# Substitutions in a minibinder directed at a bacterial integrase

The target was a bacterial integrase, or possibly a single domain of one. Its site comprised a helical surface of mostly small side chains, together with loops bearing a serine and a pair of basic residues.

Target sequence: MIDHESQFLDFIVHRGVGSKDVVASSPVSYISYLNSVAKLIGRDITPALLRNESDVLKIARCISGKRKPKTIQNYCTAMRQYADMVAAKGL

Starting sequence of the 94-residue helical minibinder: SSEAEELAREFKRKYIAIHLRMEEVKAEAEEEGDDEMEELMESLIQLLDRLFVRFQQAGGDEEEYRRLLEEQEAINRRFRRLVRRWERRKRRRQ

Structure prediction before any mutation:
Amino acid sequence: MIDHESQFLDFIVHRGVGSKDVVASSPVSYISYLNSVAKLIGRDITPALLRNESDVLKIARCISGKRKPKTIQNYCTAMRQYADMVAAKGL
Amino acid sequence: SSEAEELAREFKRKYIAIHLRMEEVKAEAEEEGDDEMEELMESLIQLLDRLFVRFQQAGGDEEEYRRLLEEQEAINRRFRRLVRRWERRKRRRQ
Repeated sequence: MIDHESQFLDFIVHRGVGSKDVVASSPVSYISYLNSVAKLIGRDITPALLRNESDVLKIARCISGKRKPKTIQNYCTAMRQYADMVAAKGL
Repeated sequence: SSEAEELAREFKRKYIAIHLRMEEVKAEAEEEGDDEMEELMESLIQLLDRLFVRFQQAGGDEEEYRRLLEEQEAINRRFRRLVRRWERRKRRRQ
């Protein structure tokens, strides 16, 4: 479960236009990545879970042995976008 | 709304649905350690995304939307065949 999913999609779409930080994956992939993270950790994706980079790295360490490094990198990219949304929107 | 608008809405709806299914299969393949299937799904996702870029550039051209829908369905058929083959392989390993 992804809290603020619609708001996150909107955030990613606006960042993807002309921005090099979101060029690598479509917004649909980021939703899938966050759903995979939620499944792996058994917790919903919420603003309290993903406040900043430190939270992202903590979760990445917790799941690092469960998926390939490339997959963890993709998940981290999605988590960073979510954390950026949390910070930008004051959620 | 025009015929082009209807085709564009259909393309976007199908793009989202197919993309999500491909990501689900990719995640299952990774969980099962099937590197070949995982790479095949990634390749299909890249093809689908390249088609979406062309869709964004079509500018309301009805004929281009029809071509894009045909190509999207071809990718979807290839995806479905790969999933069926993959599922058969899994059954034989059991």

Structures were predicted and outcomes judged by a computed interface score, with nothing measured experimentally. Each variant was compared with its parent, the best design up to that point. Residues belong to the binder unless identified as the target's.

## p.Ala27Met, p.Glu38Gln and p.Asp49Val

Ala27 in helix 1 grazed target Ser36. In helix 2, Glu38 formed a salt bridge with target Lys68, and Asp49 lightly touched target Ser26. The variant was predicted to bind worse and was set aside. It could not be placed reliably on the target; neutralizing Glu38 or crowding position 27 may have contributed.

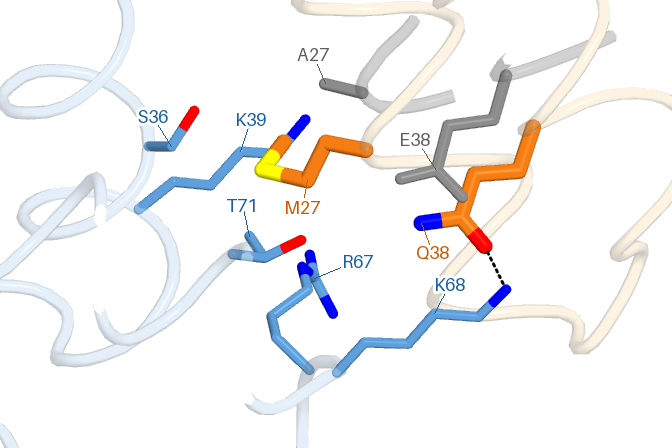
p.Ala27Met and p.Glu38Gln, with old side chains in gray, new ones in orange, and target residues including Ser36, Lys39 and Lys68 in blue. Only one of the repeated predictions is pictured each time, with dashes for its possible hydrogen bonds; a bond that most other predictions lack is treated as absent in the text.

## p.Glu30Asp and p.Asp49Arg

Glu30 in helix 1 lay against target Arg67 and Thr71, hydrogen bonding to that threonine and to the backbone of target Lys68. Asp49 only brushed target Ser26. The result was a predicted loss, with no dependable pose. Aspartate keeps the charge but is one methylene shorter, so it may have fallen short of those hydrogen bonds.

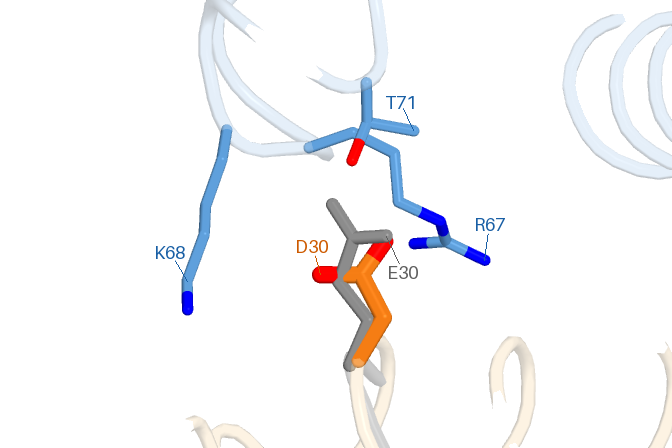
p.Glu30Asp laid onto the parent's pose, beside target Arg67, Lys68 and Thr71.

## p.Tyr15Ile, p.Glu23Ile and p.Ala27Arg

In helix 1, Glu23 hydrogen bonded to target Ser29 and rested against it and target Ser32, while Tyr15 and Ala27 skimmed target Ser26 and Ser36, respectively. This variant was inferior by the score. Its placement was uncertain, although two β-branched isoleucines could have made the helix less stable.

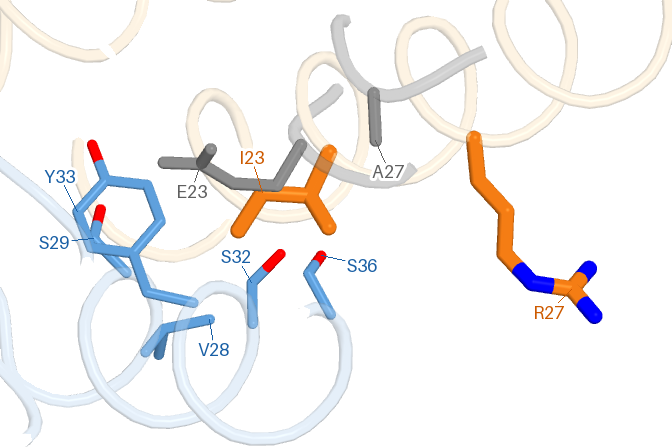
p.Glu23Ile and p.Ala27Arg with target Ser29, Ser32 and Ser36.

## p.Glu23Tyr, p.Asp35His and p.Asp49Glu

Asp35 in helix 2 shared target Lys68 with Glu38 as a salt-bridge partner, whereas Glu23 and Asp49 faced the target's serines. Predicted binding worsened, and no clear arrangement emerged. A largely neutral histidine would probably weaken the charge pairing, and tyrosine may have been too bulky at position 23.

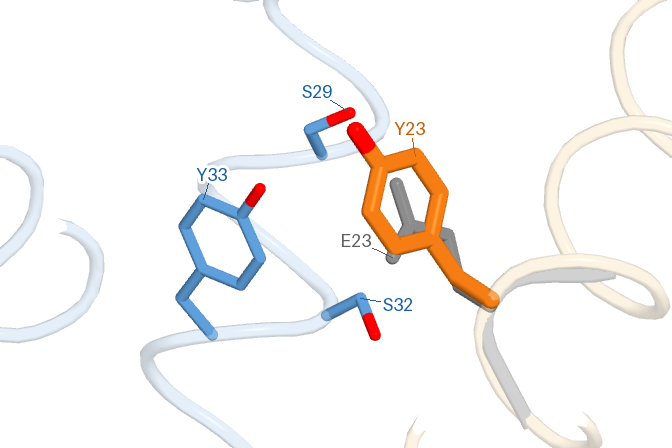
p.Glu23Tyr superimposed on the parent's pose, with target Ser29, Ser32 and Tyr33.

## p.Tyr15Phe and p.Glu30Leu

These substitutions removed polar groups from Tyr15, at the edge of target Ser26, and from Glu30, which bonded to target Lys68 and Thr71. The score rated the pair inferior. New contacts could not be assigned, but a leucine side chain cannot accept hydrogen bonds, which offered a plausible cause.

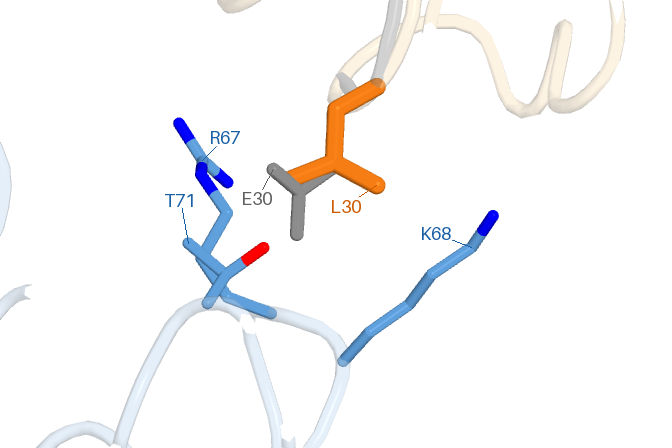
p.Glu30Leu in the parent's pose, near target Arg67, Lys68 and Thr71.

## p.Glu23Ser, p.Lys26Arg and p.Ala27Leu

Along helix 1, Glu23 met target Ser29 and Ser32, while Lys26 and Ala27 made marginal contact with target Tyr33 and Ser36, respectively. A predicted loss followed, and the complex was poorly defined. Every larger residue tried at position 27 had accompanied a loss, suggesting limited room, though none was tested alone.

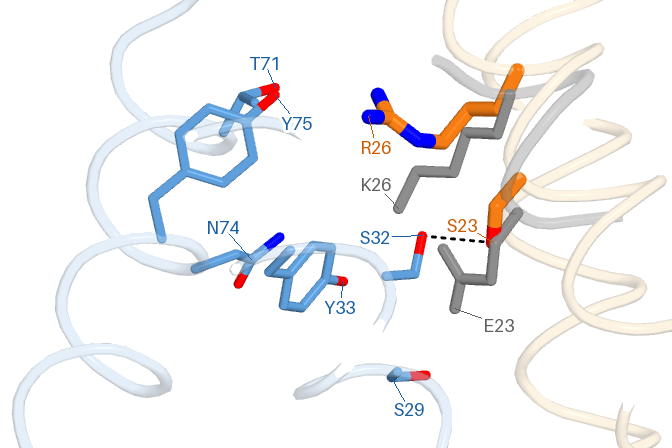
p.Glu23Ser and p.Lys26Arg with target Ser29, Ser32, Tyr33 and Thr71.

## p.Lys26Leu and p.Glu30Asp

Lys26 scarcely reached target Tyr33, whereas Glu30, one turn along, was closely engaged with the target's basic loop and Thr71. The variant was expected to bind worse and lacked a trustworthy pose. The same outcome had accompanied aspartate with a different partner substitution, again pointing toward inadequate reach at position 30.

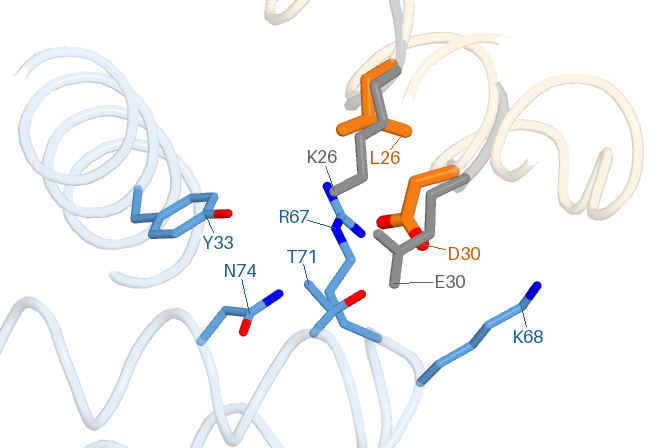
p.Glu30Asp and p.Lys26Leu overlaid on the parent's pose, with target Tyr33, Arg67, Lys68 and Thr71.

## p.Glu30Ser and p.Asp35Ile

Both original residues held target Lys68, Glu30 by its backbone and Asp35 by its charged side chain. Replacing them gave a design inferior by the score. Its position on the target was unresolved, perhaps because removing both carboxylates left too little to complement the basic loop.

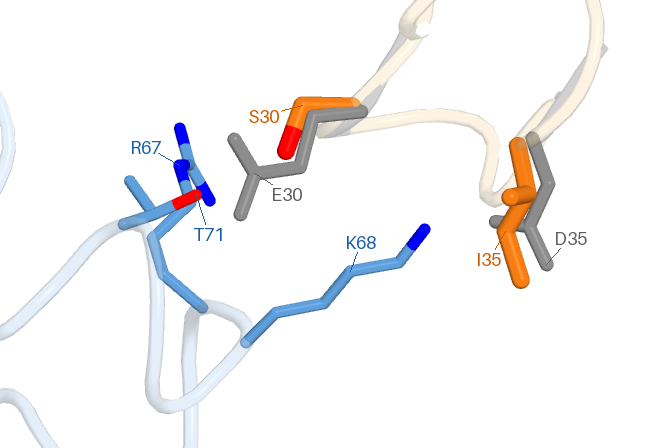
p.Glu30Ser and p.Asp35Ile mapped onto the parent's pose, beside target Arg67, Lys68 and Thr71.

## p.Glu23Gln, p.Lys26Asn and p.Glu30Asp

Amides replaced Glu23, next to target Ser29 and Ser32, and Lys26, near target Tyr33, while Glu30 was shortened opposite target Lys68 and Thr71. Modelled binding was worse. No reliable contacts were available, but the shortened acid was once more a reasonable suspect.

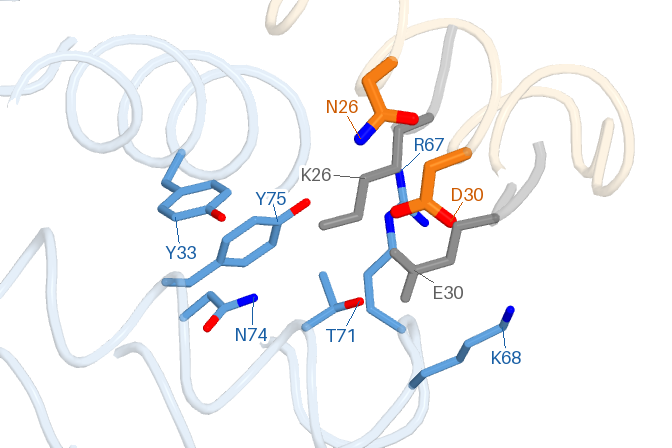
p.Glu30Asp and p.Lys26Asn with target Tyr33, Arg67, Lys68 and Thr71.

## p.Ile16Trp, p.His19Asn and p.Glu30Asp

In helix 1, Ile16 grazed target Val28, and His19 hydrogen bonded to target Ser26 while lying against target Val28 and Ser29. Glu30 held the target's basic loop. This combination produced a predicted loss, so the starting design remained the parent. The variant had no convincing pose, possibly because both ends of the interface were disturbed together.

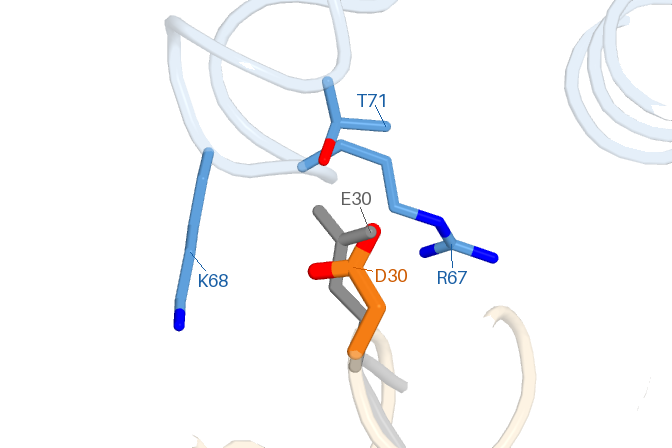
p.Glu30Asp set in the parent's pose, with target Arg67, Lys68 and Thr71.

## p.Gln46Arg, p.Trp86Phe and p.Lys90Gln

Gln46 in helix 2 and Trp86 and Lys90 in helix 3 had no persistent contact with the target. The variant was superior by the score and became the parent, carrying all three substitutions forward. None of the new side chains engaged the target steadily either, although Tyr15 gained a hydrogen bond to target Ser26. An indirect effect on the fold or its seating was possible, but the contacts neither explained the gain nor singled out a substitution.

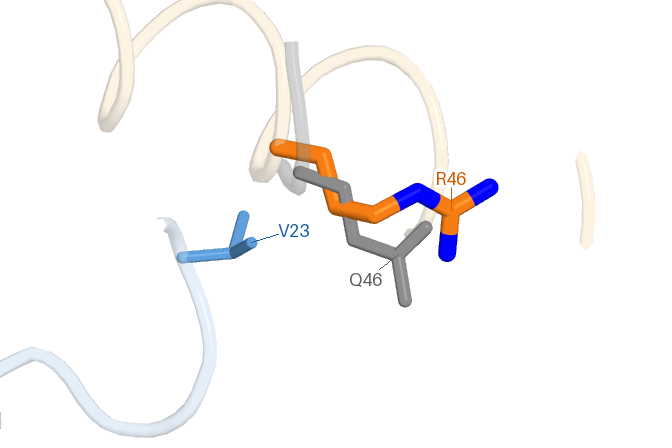
p.Gln46Arg with target Val23.

## p.His19Phe, p.Glu23Gln and p.Asp49Leu

In the new parent, His19 hydrogen bonded to target Ser26 and nestled against target Ser26, Val28 and Ser29. Glu23 still bonded to target Ser29, and Asp49 brushed target Ser26. The predicted loss was large, and the binder's placement became unreliable. Phenylalanine retains a ring but lacks histidine's polar nitrogens, which may have mattered beside these serines.

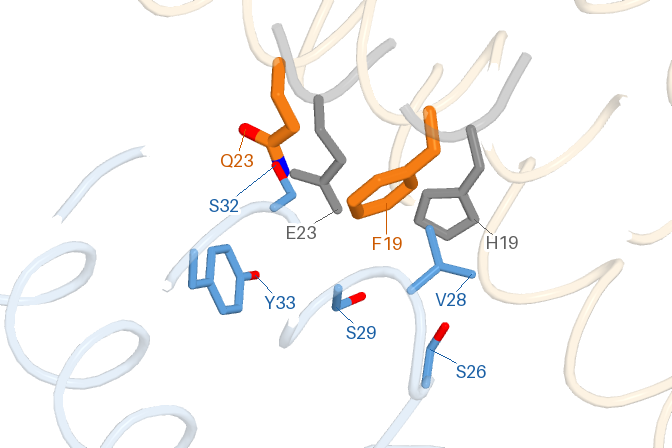
p.His19Phe and p.Glu23Gln with target Ser26, Val28, Ser29 and Ser32.

## p.Glu31Thr and p.Glu38Arg

Glu31 in helix 1 of this parent lay along target Arg67 and formed a salt bridge with it, while Glu38 paired with target Lys68. The variant was predicted to bind far worse. Its contacts could not be established, but removing one negative charge and reversing another probably made the binder a poor match for the positive loop.

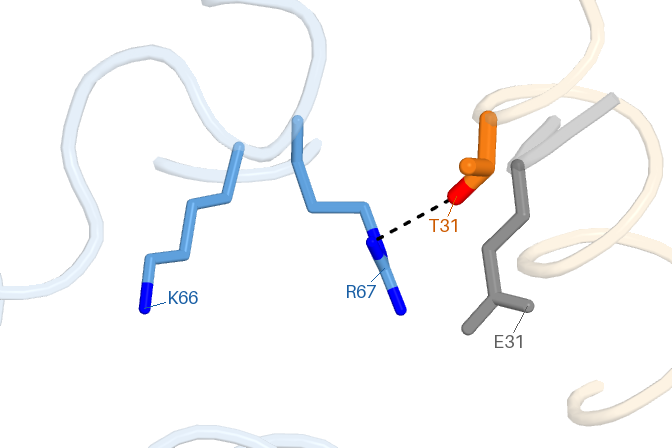
p.Glu31Thr with target Lys66 and Arg67.

## p.Glu23Thr and p.Asp49Thr

Threonine replaced both Glu23, which contacted target Ser29 and Ser32, and Asp49, on the fringe of target Ser26. By the score, the result was far inferior, and no credible pose was found. Threonine is β-branched and tends to disfavor helices, so it may have unsettled either helix.

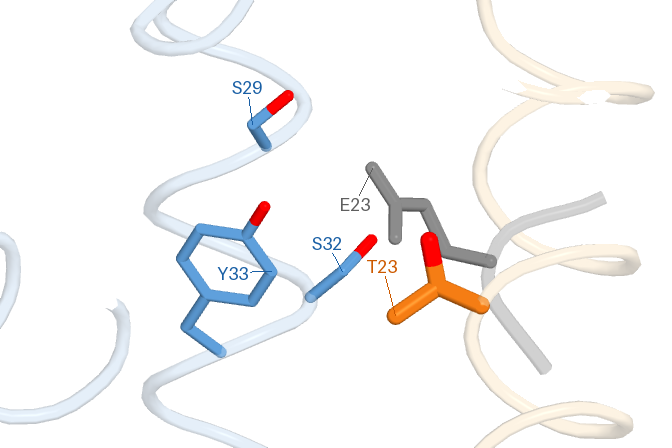
p.Glu23Thr with target Ser29, Ser32 and Tyr33.

## p.Glu23Pro, p.Lys26Arg and p.Glu30Gly

On successive turns of helix 1, Glu23 bonded to target Ser29, Lys26 skimmed target Tyr33, and Glu30 bonded to target Lys68 and Thr71. Changing all three brought a large predicted loss and left the interface undefined. Proline may have distorted the helix, and glycine offered no side chain to replace that of Glu30.

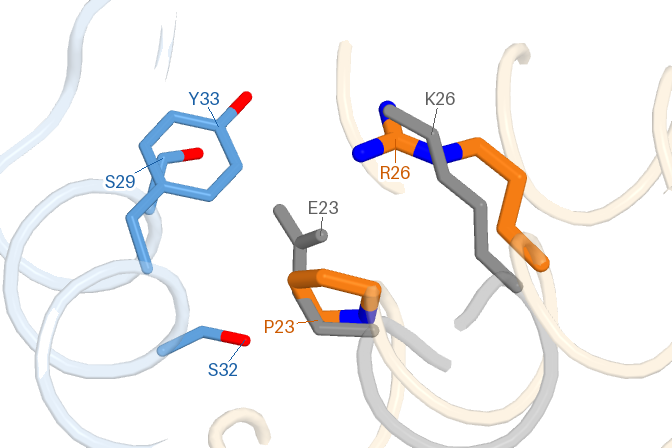
p.Glu23Pro and p.Lys26Arg with target Ser29, Ser32 and Tyr33.

## p.Glu23Gly and p.Phe55Val

Glu23 sat against target Ser29 and Ser32, hydrogen bonding to the former, whereas Phe55 in helix 2 made no lasting target contact. This variant was predicted to bind far better, and both substitutions were kept. Gly23 only grazed target Ser32, and Tyr15 exchanged its hydrogen bond to target Ser26 for packing against target Val28.

The Glu23 hydrogen bond was therefore dispensable, at least in this background. Removing the side chain may have let helix 1 settle more favorably against the target, but p.Phe55Val could also have adjusted the fold, and the two effects were not separated.

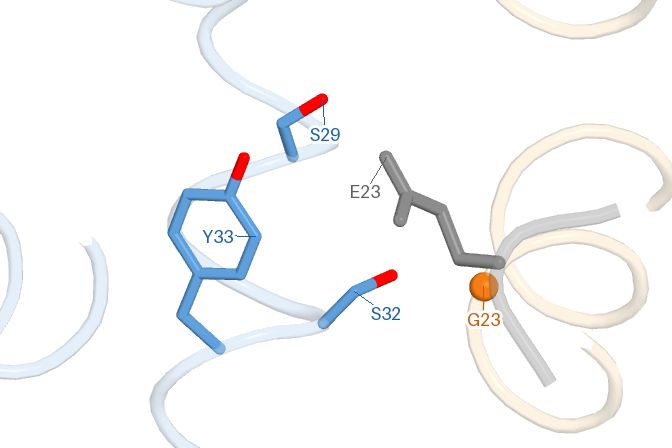
p.Glu23Gly with target Ser29, Ser32 and Tyr33.

## The design carrying p.Glu23Gly, p.Gln46Arg, p.Phe55Val, p.Trp86Phe and p.Lys90Gln

This last variant was the best overall. It was far superior to the starting design by the score, and its interface was predicted with confidence.

Final sequence: SSEAEELAREFKRKYIAIHLRMGEVKAEAEEEGDDEMEELMESLIRLLDRLFVRVQQAGGDEEEYRRLLEEQEAINRRFRRLVRRFERRQRRRQ

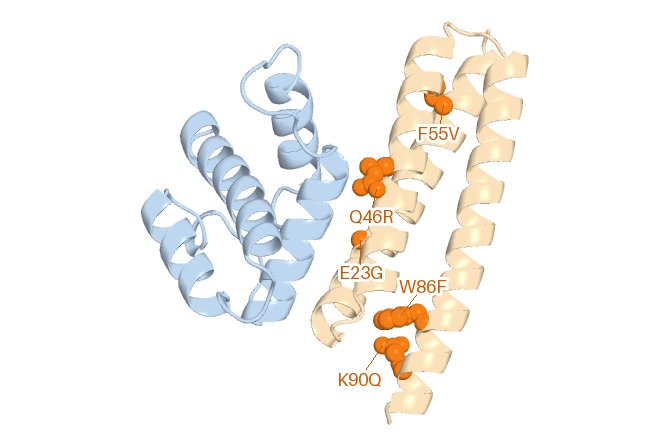
The whole final complex, with the target in pale blue, the binder in pale orange, and side chains differing from the start as orange spheres.

The predictions favored a binder that gripped two patches. At the first, aromatic or aliphatic side chains at positions 15, 19 and 20 gathered around target Val28. Leu20 also reached target Ile31, and His19 combined packing against target Ser29 with a hydrogen bond to target Ser26. At the second, acidic side chains met the basic loop: Glu31 paired with target Arg67, Asp35 and Glu38 paired with target Lys68, and Glu30 hydrogen bonded to the target's Lys68 backbone and Thr71. Between the patches, the best design carried small residues, Gly23 and Ala27.

The predictions disfavored variants that shortened or removed the acid at position 30, stripped negative charge from positions 31, 35 or 38, replaced His19, or enlarged Ala27. At position 23, every replacement except glycine, even serine, appeared in an inferior variant. Because substitutions always came in groups, these preferences remained inferences about the individual positions.